Researcher: The target is a DUF3883 domain-containing protein from Staphylococcus haemolyticus, and the binder is a nanobody. The chemical problem is a mixed surface. The target's helices offer greasy I37, I41, L45 and M51, but K36, K44 and K56 sit among them, with Q40, Q48 and E55 close by. Nearby loops and strands add K107, N141, K143, P145 and F147. A binder has to bury grease without stranding charge. Numbering runs sequentially along each chain.

Target sequence: MSQIDKPKASTYAKKYKTSTKKQTDDDIEKAHKENKITGQIGEKLAYQYFMNLIEKNISDKNLQEQFINTIDTSMGELHGYGYDMTAFDPQNLDSPVEKYIEIKATKSKKEDEPFYLSLNEIYAMYENPQKYLIFRIIRLNSKTPKFYIIDPYENHDEFESVEDLIEKVFNAECIQFKIFNVKP
Starting nanobody, the first baseline: QVQLQESGGGSVQPGGSLTLSCAASGYDFDDSLTGWFRQAPGKENEGVAAILTRLGDTTYADSVKGRFTISRDNAKDTVYLRMNSLKPEDTAIYYCASFGLDPGSGELDQYWGQGTQVTVSS

Structure prediction before any mutation:
Amino acid sequence: MSQIDKPKASTYAKKYKTSTKKQTDDDIEKAHKENKITGQIGEKLAYQYFMNLIEKNISDKNLQEQFINTIDTSMGELHGYGYDMTAFDPQNLDSPVEKYIEIKATKSKKEDEPFYLSLNEIYAMYENPQKYLIFRIIRLNSKTPKFYIIDPYENHDEFESVEDLIEKVFNAECIQFKIFNVKP
Amino acid sequence: QVQLQESGGGSVQPGGSLTLSCAASGYDFDDSLTGWFRQAPGKENEGVAAILTRLGDTTYADSVKGRFTISRDNAKDTVYLRMNSLKPEDTAIYYCASFGLDPGSGELDQYWGQGTQVTVSS
């Protein structure tokens, strides 16, 4: 599985304007429907990737096993965390940094296939500066699967709000509202 | 050279059972994600089951959960899919697939078998 650069442009973004375009029932269903098995395979593949990264970067077998054993995949089955996995970055052993990793897997052959983030994922990203990564896998059921990594803080030290993060990092549209009450 | 060899396909009546085998060679099978995908006529390829061979951790498609069991034997570099209570909608070509380190490149790569036909009909 080869790493690619994250898409610089989207064939979908110009098709949808923010909040003003009416969406079909199919669009809404697809936006919230995940292929459960594709997502689960993607999570296991991400585990394999980080285990291999630890093996390549740590030659001491005892230390290597300690870092591998800290990989935690239990969050992917629980709501409310906003990420699927944690792993330590082995590239800086003097100051190892735990990363919180959200995995977004798709069978799509389009490198710019959109993905969805929940509010919990966006808050986890905002609340954990320099620690949150998105691991995007595409073409998962093909002979040529690819991935790219999004670091929301790659070019930013901090954000003023969740809204500021979304605006600066992503080309995104909101497709659903939660209504708490009607204003008086 | 990486090879995945499937066996155990065939024809059965509804309610029958089959066990598929996938023998792997040419890479580090013991540190892989290995599993089964299937393609029914006119349909897209879909994941069926997968296992992390190091940990033994498994996943299943909802449509097969409780009926199919994936397992591995790391001493034989083999993954099994035991399929019980087979239904006509399980009819497909079943492919073994593995994500593992290519010993030549050291990169995580994906390998596919040739496929084995499973037919469930009265």
């Amino acid at each position: 599985m080869s790493q690619i650069d994250k898409p610089k442009a989207s064939t979908y973004a110009k098709k949808y304007k923010t909040s003003t375009k009416k969406q079909t029932d199919d669009d809404i269903e697809k936006a919230h429907k995940e292929n459960k098995i594709t997502g689960q395979i993607g999570e296991k593949l991400a585990y394999q990737y980080f285990m291999n990264l630890i093996e390549k970067n740590i030659s001491d077998k005892n230390l290597q096993e300690q870092f591998i054993n800290t990989i935690d995949t239990s969050m992917g089955e629980l709501h409310g965390y906003g990420y699927d996995m944690t792993a330590f970055d082995p590239q800086n052993l003097d100051s190892p940094v735990e990363k919180y990793i959200e995995i977004k897997a798709t069978k799509s052959k389009k490198e710019d296939e959109p993905f969805y983030l929940s509010l919990n994922e966006i808050y986890a990203m905002y609340e954990n500066p320099q620690k949150y990564l998105i691991f995007r896998i595409i073409r998962l059921n093909s002979k040529t699967p690819k991935f790219y990594i999004i670091d929301p803080y790659e070019n930013h030290d901090e954000f003023e709000s969740v809204e500021d993060l979304i605006e600066k990092v992503f080309n995104a549209e909101c497709i659903q509202f939660k209504i708490f009450n009607v204003k008086p | 050279q990486v090879q995945l060899q499937e066996s155990g396909g065939g024809s059965v009546q509804p309610g029958g059972s089959l066990t598929l085998s996938c023998a792997a060679s040419g890479y580090d099978f013991d540190d892989s994600l290995t599993g089964w995908f299937r393609q029914a006529p006119g349909k897209e390829n879909e994941g069926v089951a997968a296992i992390l061979t190091r940990l033994g951790d498994t996943t299943y498609a909802d449509s097969v959960k409780g009926r199919f069991t994936i397992s591995r034997d790391n001493a034989k570099d083999t993954v099994y899919l035991r399929m019980n209570s087979l239904k006509p909608e399980d009819t497909a070509i079943y492919y073994c697939a593995s994500f593992g380190l290519d010993p030549g490149s050291g990169e995580l790569d994906q390998y596919w078998g040739q496929g084995t036909q499973v037919t469930v009909s009265s």

Modeller: Everything here, poses and outcomes alike, is computed; no assay stands behind it.

Researcher: The first mutant combines T59D, F99L and L101F. In the baseline, T59 packs on the target's I37, Q40 and K44 and hydrogen-bonds to Q40; F99 packs on L45, and L101 on N52. Is this mutant preferred over the baseline?

Modeller: No, the baseline is predicted to bind far better. The mutant has no reliable placement, so there are no new contacts to read. An acid near K44 sounds favorable, so simple charge doesn't explain the loss, and the three substitutions can't be separated.

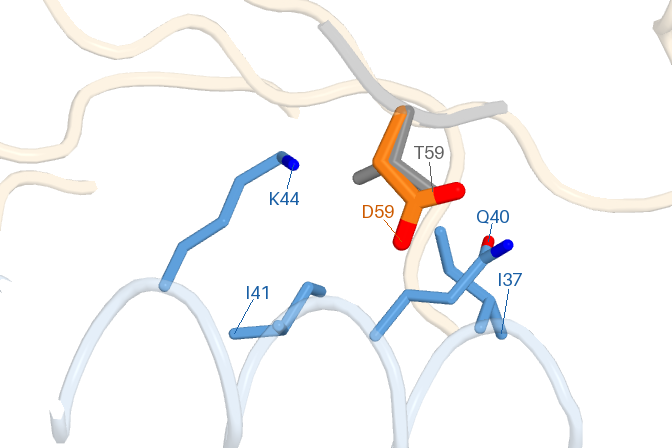
T59D, with the old side chain gray, the new one orange and the target's I37, Q40, I41 and K44 blue, laid onto the earlier design's pose. Here and below, any dashes link polar atoms that lie close in one sampled model; the text counts only contacts that most of the models share.

Researcher: Next, D31E, D57F and G106N. D31 packs on the target's M51, has a backbone hydrogen bond to Q48 and lies near E55, a like charge. D57 forms a salt bridge with K44, and G106 has a backbone hydrogen bond to K56. What happens to affinity?

Modeller: It is predicted to fall sharply, again without a trustworthy pose. One plausible contributor is D57F, which gives up the negative charge facing K44. D31E keeps the acid near E55.

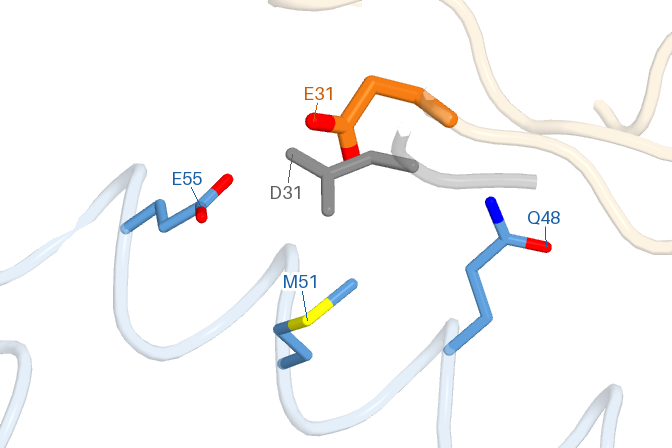
D31E beside the target's Q48, M51 and E55.

Researcher: Now D31N, S32L and T59E, with D31 and T59 placed as before and S32 only grazing the target's Q48. Does this mutant retain less affinity than the baseline?

Modeller: Yes, much less, by prediction, and the interface can't be placed. T59 is replaced by an acid again, but with two other substitutions present, the cause stays open.

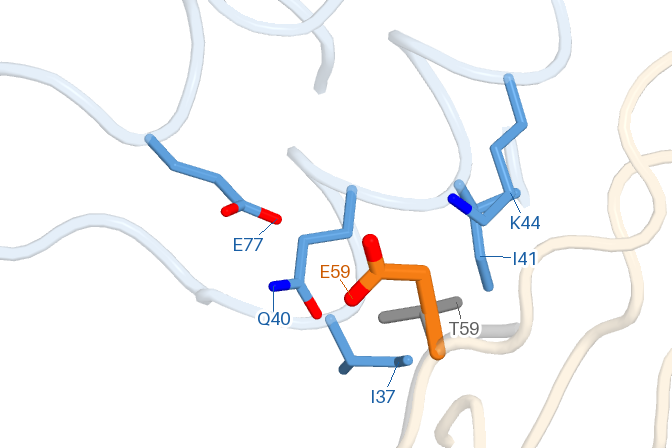
T59E with the target's I37, Q40, I41, K44 and E77, laid onto the earlier design's pose.

Researcher: D31N returns, this time with L33V and G104D. L33 packs on the target's K44 and L45; G104 has no steady contact. Harmful or helpful?

Modeller: Helpful, according to the model, so N31, V33 and D104 enter the baseline. V33 keeps both of L33's contacts, N31 just grazes Q48 and E55, and D104 forms a salt bridge with K56. The likely reason is charge: one acid leaves E55's neighborhood and another meets a lysine. The shares of the three can't be split.

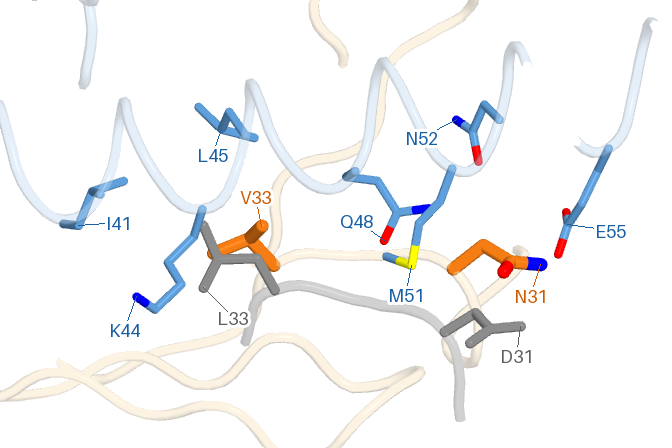
L33V and D31N near the target's I41, K44, L45, Q48, M51, N52 and E55.

Researcher: On that baseline, T59R, G106Q and L108A. T59 packs on the target's Q40 and K44 and hydrogen-bonds to Q40, G106 pairs backbone to backbone with F147, and L108 packs on L45, P145 and K146. My budget covers only improvements. Does this qualify?

Modeller: It doesn't; predicted binding drops steeply and no dependable pose emerges. T59R brings a positive charge toward K44, and L108A trims a greasy side chain. Either could contribute.

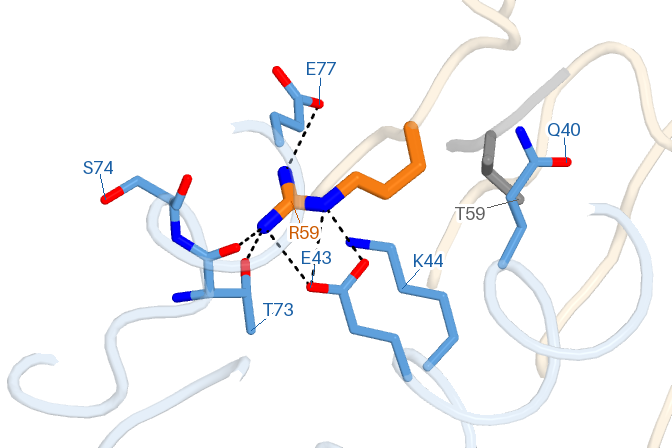
T59R with the target's Q40, E43, K44, T73, S74 and E77.

Researcher: A single substitution, N31H. N31 just grazes the target's Q48 and E55. Would H31 be preferred?

Modeller: Neither is predicted to bind better, so N31 stays. H31 does gain a hydrogen bond to E55, but the contacts don't show why that brings no benefit.

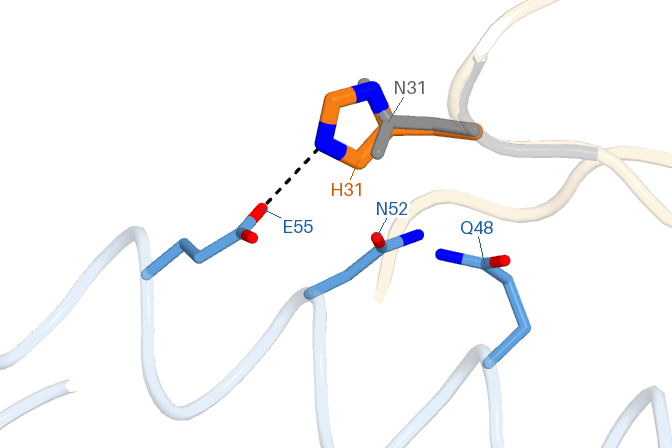
N31H facing the target's Q48, N52 and E55.

Researcher: Another single one, L101I. L101 packs on the target's L45, Q48, Y49 and F147, with a backbone hydrogen bond to N52. What is the effect on affinity?

Modeller: A predicted increase, and I101 joins the baseline. It keeps the N52 bond and the packing on Q48, Y49 and F147, trading L45 for F135. Elsewhere, the binder's E44 regains its salt bridge with K107. Because L101I stands alone, the gain belongs to it; probably the branched side chain fits this greasy pocket better.

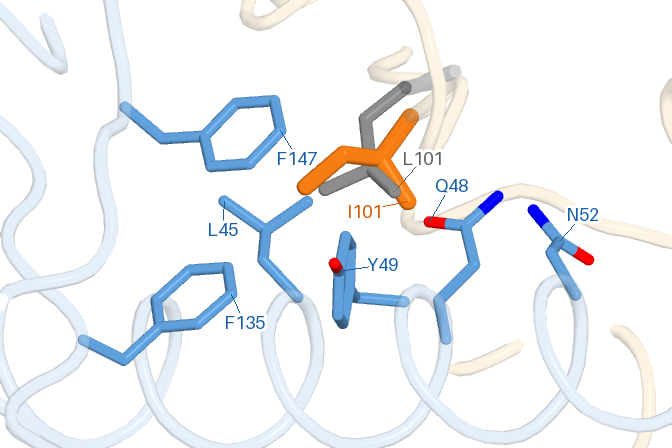
L101I among the target's L45, Q48, Y49, N52, F135 and F147.

Researcher: Then R54K, T59I and G100L. R54 packs on the target's M51 and forms a salt bridge with E55; T59 contacts Q40 and K44 as before; G100 only brushes Q48. Does the mutant hold less affinity?

Modeller: Yes, it is predicted to retain less. K54 preserves both of R54's contacts, and L100 finds nothing steady. I59 packs on I37, Q40, I41 and K44 but loses the hydrogen bond to Q40, a possible cost of swapping a polar group for grease. The E44–K107 salt bridge also disappears.

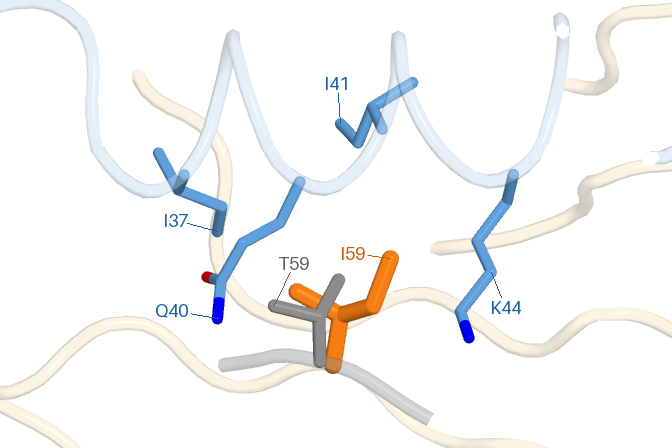
T59I against the target's I37, Q40, I41 and K44.

Researcher: V33W, F99V and E107I. V33 packs on the target's K44 and L45, F99 on L45, L140 and P145, and E107 grazes F147. Helpful or harmful?

Modeller: Harmful, and by a wide margin in the prediction, with no usable pose. Size is a fair suspicion: W33 is much bulkier than valine, while V99 gives up an aromatic ring. The set doesn't say which matters more.

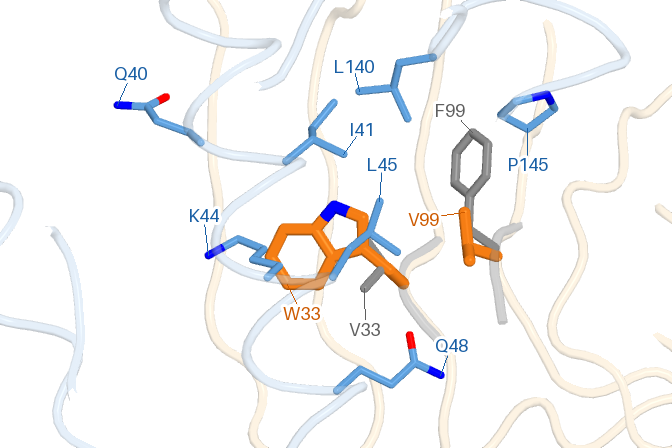
V33W and F99V near the target's Q40, I41, K44, L45, Q48, L140 and P145, laid onto the earlier design's pose.

Researcher: P103V alone. P103 packs on the target's Y49, N52 and L53. Does it qualify as an improvement?

Modeller: It doesn't; predicted binding is flat, and P103 stays. V103 packs on the same three residues, which fits one modest nonpolar side chain replacing another. The E44–K107 salt bridge is lost, without a visible penalty.

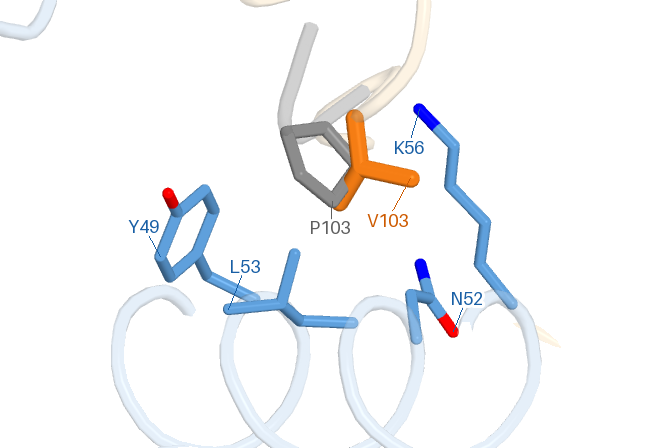
P103V beside the target's Y49, N52, L53 and K56.

Researcher: V33E, L52Q and E107F. V33 still packs on the target's K44 and L45, L52 packs on Y47, and E107 grazes F147. Is this one preferred?

Modeller: No, the baseline is predicted to be far stronger. E33 keeps K44 but loses L45, Q52 drops Y47 and only skims Q48, and F107 still just grazes F147. Polar groups replacing grease at 33 and 52 probably weaken the packing.

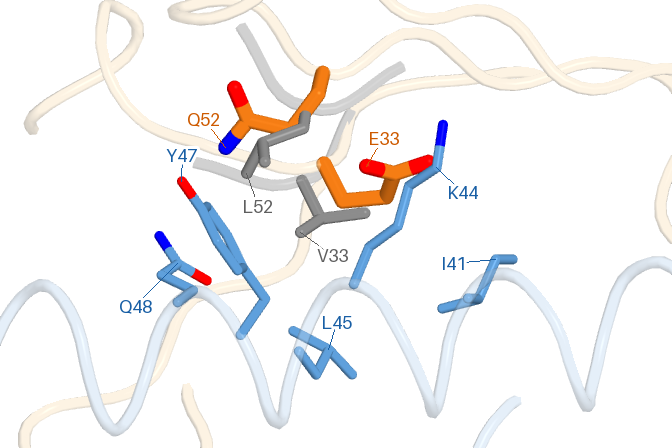
V33E and L52Q with the target's I41, K44, L45, Y47 and Q48.

Researcher: N31Q, R54H and T59Q. N31 now has a backbone hydrogen bond to the target's Q48; R54 still engages M51 and E55, and T59 still engages Q40 and K44. How does affinity respond?

Modeller: It is predicted to decrease greatly, with the binding mode unresolved. R54H may weaken the charge pairing with E55, since histidine is often neutral, but the other two changes could matter as much.

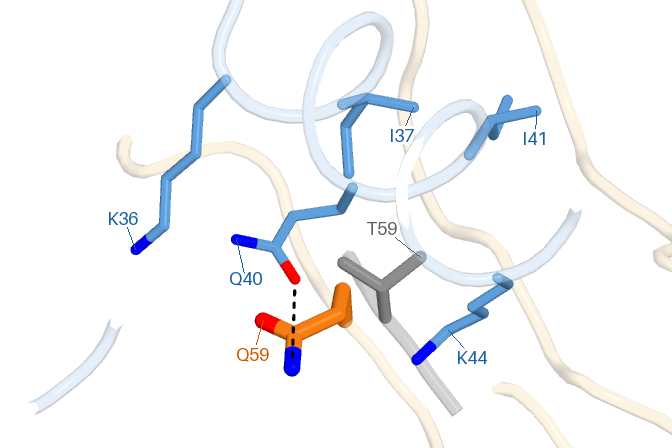
T59Q near the target's K36, I37, Q40, I41 and K44.

Researcher: F99D, D104N and G106D. F99 packs on the target's L45, L140 and P145, D104 forms a salt bridge with K56, and G106 grazes K146 and F147. Does this retain less affinity?

Modeller: Yes, less, in the model's estimate. D99 keeps L45 and adds a backbone hydrogen bond to Q48, but L140 and P145 are lost. N104 has no steady contact, while D106 makes a backbone hydrogen bond to K56. An acid in a greasy spot and a lost salt bridge are both likely costs.

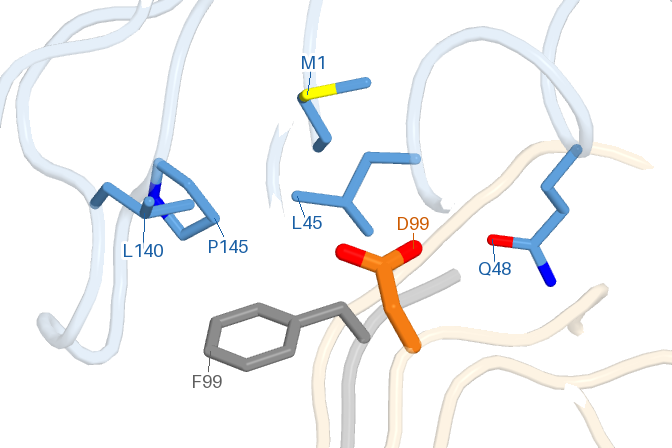
F99D with the target's M1, L45, Q48, L140 and P145.

Researcher: D57S, G100Y and Q110A. D57 forms a salt bridge with the target's K44 and G100 brushes Q48. Q110 packs on K143 and P145, and its side chain hydrogen-bonds to K143's backbone. Harmful or helpful?

Modeller: Helpful, by prediction, so S57, Y100 and A110 join the baseline. S57 hydrogen-bonds to K44, Y100 makes no steady contact, and A110 keeps the packing without the hydrogen bond. On paper the interface loses contacts, so they don't explain the gain, and no single substitution can claim it.

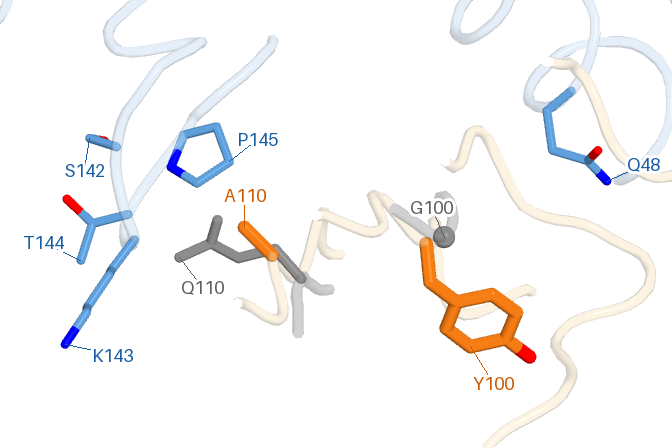
Q110A and G100Y around the target's Q48, S142, K143, T144 and P145.

Researcher: L52Q again, with G106Y and L108Y. L52 packs on the target's K44 and Y47, G106 grazes F147, and L108 packs on L45, P145, K146 and F147. Does it earn a place in the budget?

Modeller: No; predicted binding goes down. Yet Q52 keeps both contacts, Y106 packs on F147, and Y108 keeps all of L108's partners and adds I137. The contact picture looks no poorer, so it leaves the loss unexplained.

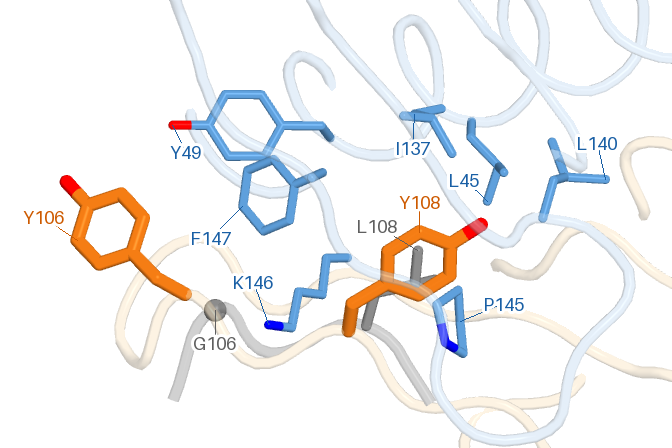
L108Y and G106Y among the target's L45, Y49, I137, L140, P145, K146 and F147.

Researcher: P103Y, L108Y and A110Y. P103 packs on the target's N52, L108 sits as just described, and A110 packs on K143 and P145. Is this mutant preferred?

Modeller: No, the baseline is predicted to bind far better. Y103 has no steady contact, Y110 keeps only P145, and Y108 shifts to M1 and Y49. The binder's F99 also loses L140 and P145. Three bulky rings probably crowd this loop out of its packing.

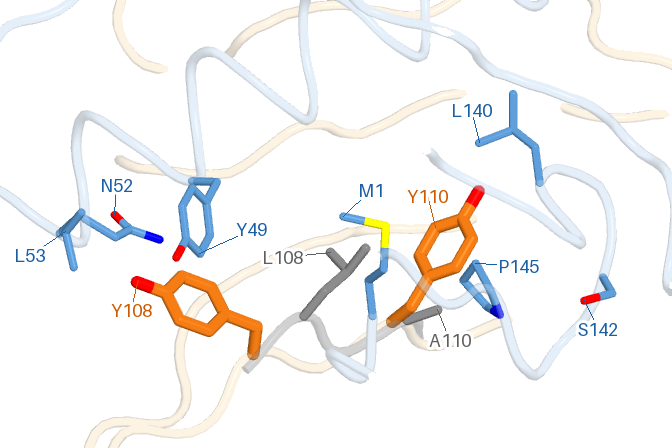
L108Y and A110Y with the target's M1, Y49, N52, L53, L140, S142 and P145, the old binder laid onto the new pose.

Researcher: So which design stands as the overall best?

Modeller: The one carrying D31N, L33V, D57S, G100Y, L101I, G104D and Q110A. It is predicted to bind far better than the start, with a confidently modelled interface.

Final nanobody: QVQLQESGGGSVQPGGSLTLSCAASGYDFDNSVTGWFRQAPGKENEGVAAILTRLGSTTYADSVKGRFTISRDNAKDTVYLRMNSLKPEDTAIYYCASFYIDPDSGELDAYWGQGTQVTVSS

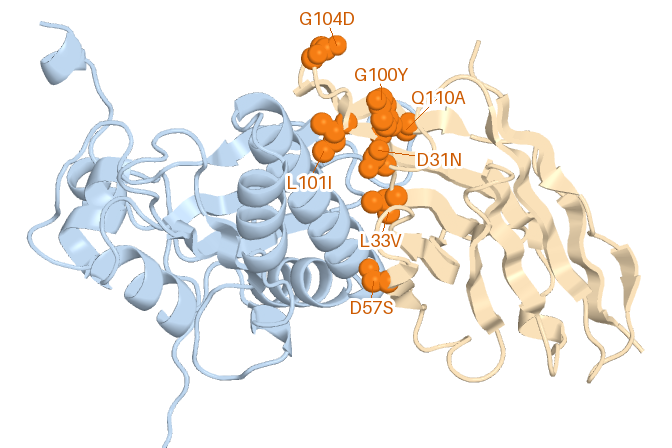
The whole final complex, with the target pale blue, the binder pale orange and the side chains that differ from the start shown as orange spheres.

Researcher: What does this target want from a binder?

Modeller: The predictions favor a greasy core with polar groups at its edges. V33, L52, F99, I101 and L108 carry that core, over the target's L45, Y47, Y49, P145 and F147. Isoleucine at 101 is the one gain pinned to a single substitution. At 33, a compact nonpolar side chain looks best; tryptophan and glutamate both appear in losing sets. At 99, leucine, valine and aspartate all do, which favors keeping phenylalanine. At 108, so do alanine and tyrosine, which favors leucine.

Around the edge, R54 pairs with E55, E44 with K107, and S57 hydrogen-bonds to K44. T59 is best left alone: acids, arginine, glutamine and isoleucine all sit in losing mutants, though never by themselves. G106 has the same record with asparagine, glutamine, aspartate and tyrosine. Position 31 tolerates asparagine or histidine, and 103 proline or valine. A small alanine suits 110, where tyrosine arrived in a losing set. D104 met K56 when introduced, but that contact isn't steady in the final pose.

What to avoid, then, is charge or excess bulk in the greasy core. Most of these lessons come from grouped substitutions, so they are leads to test singly.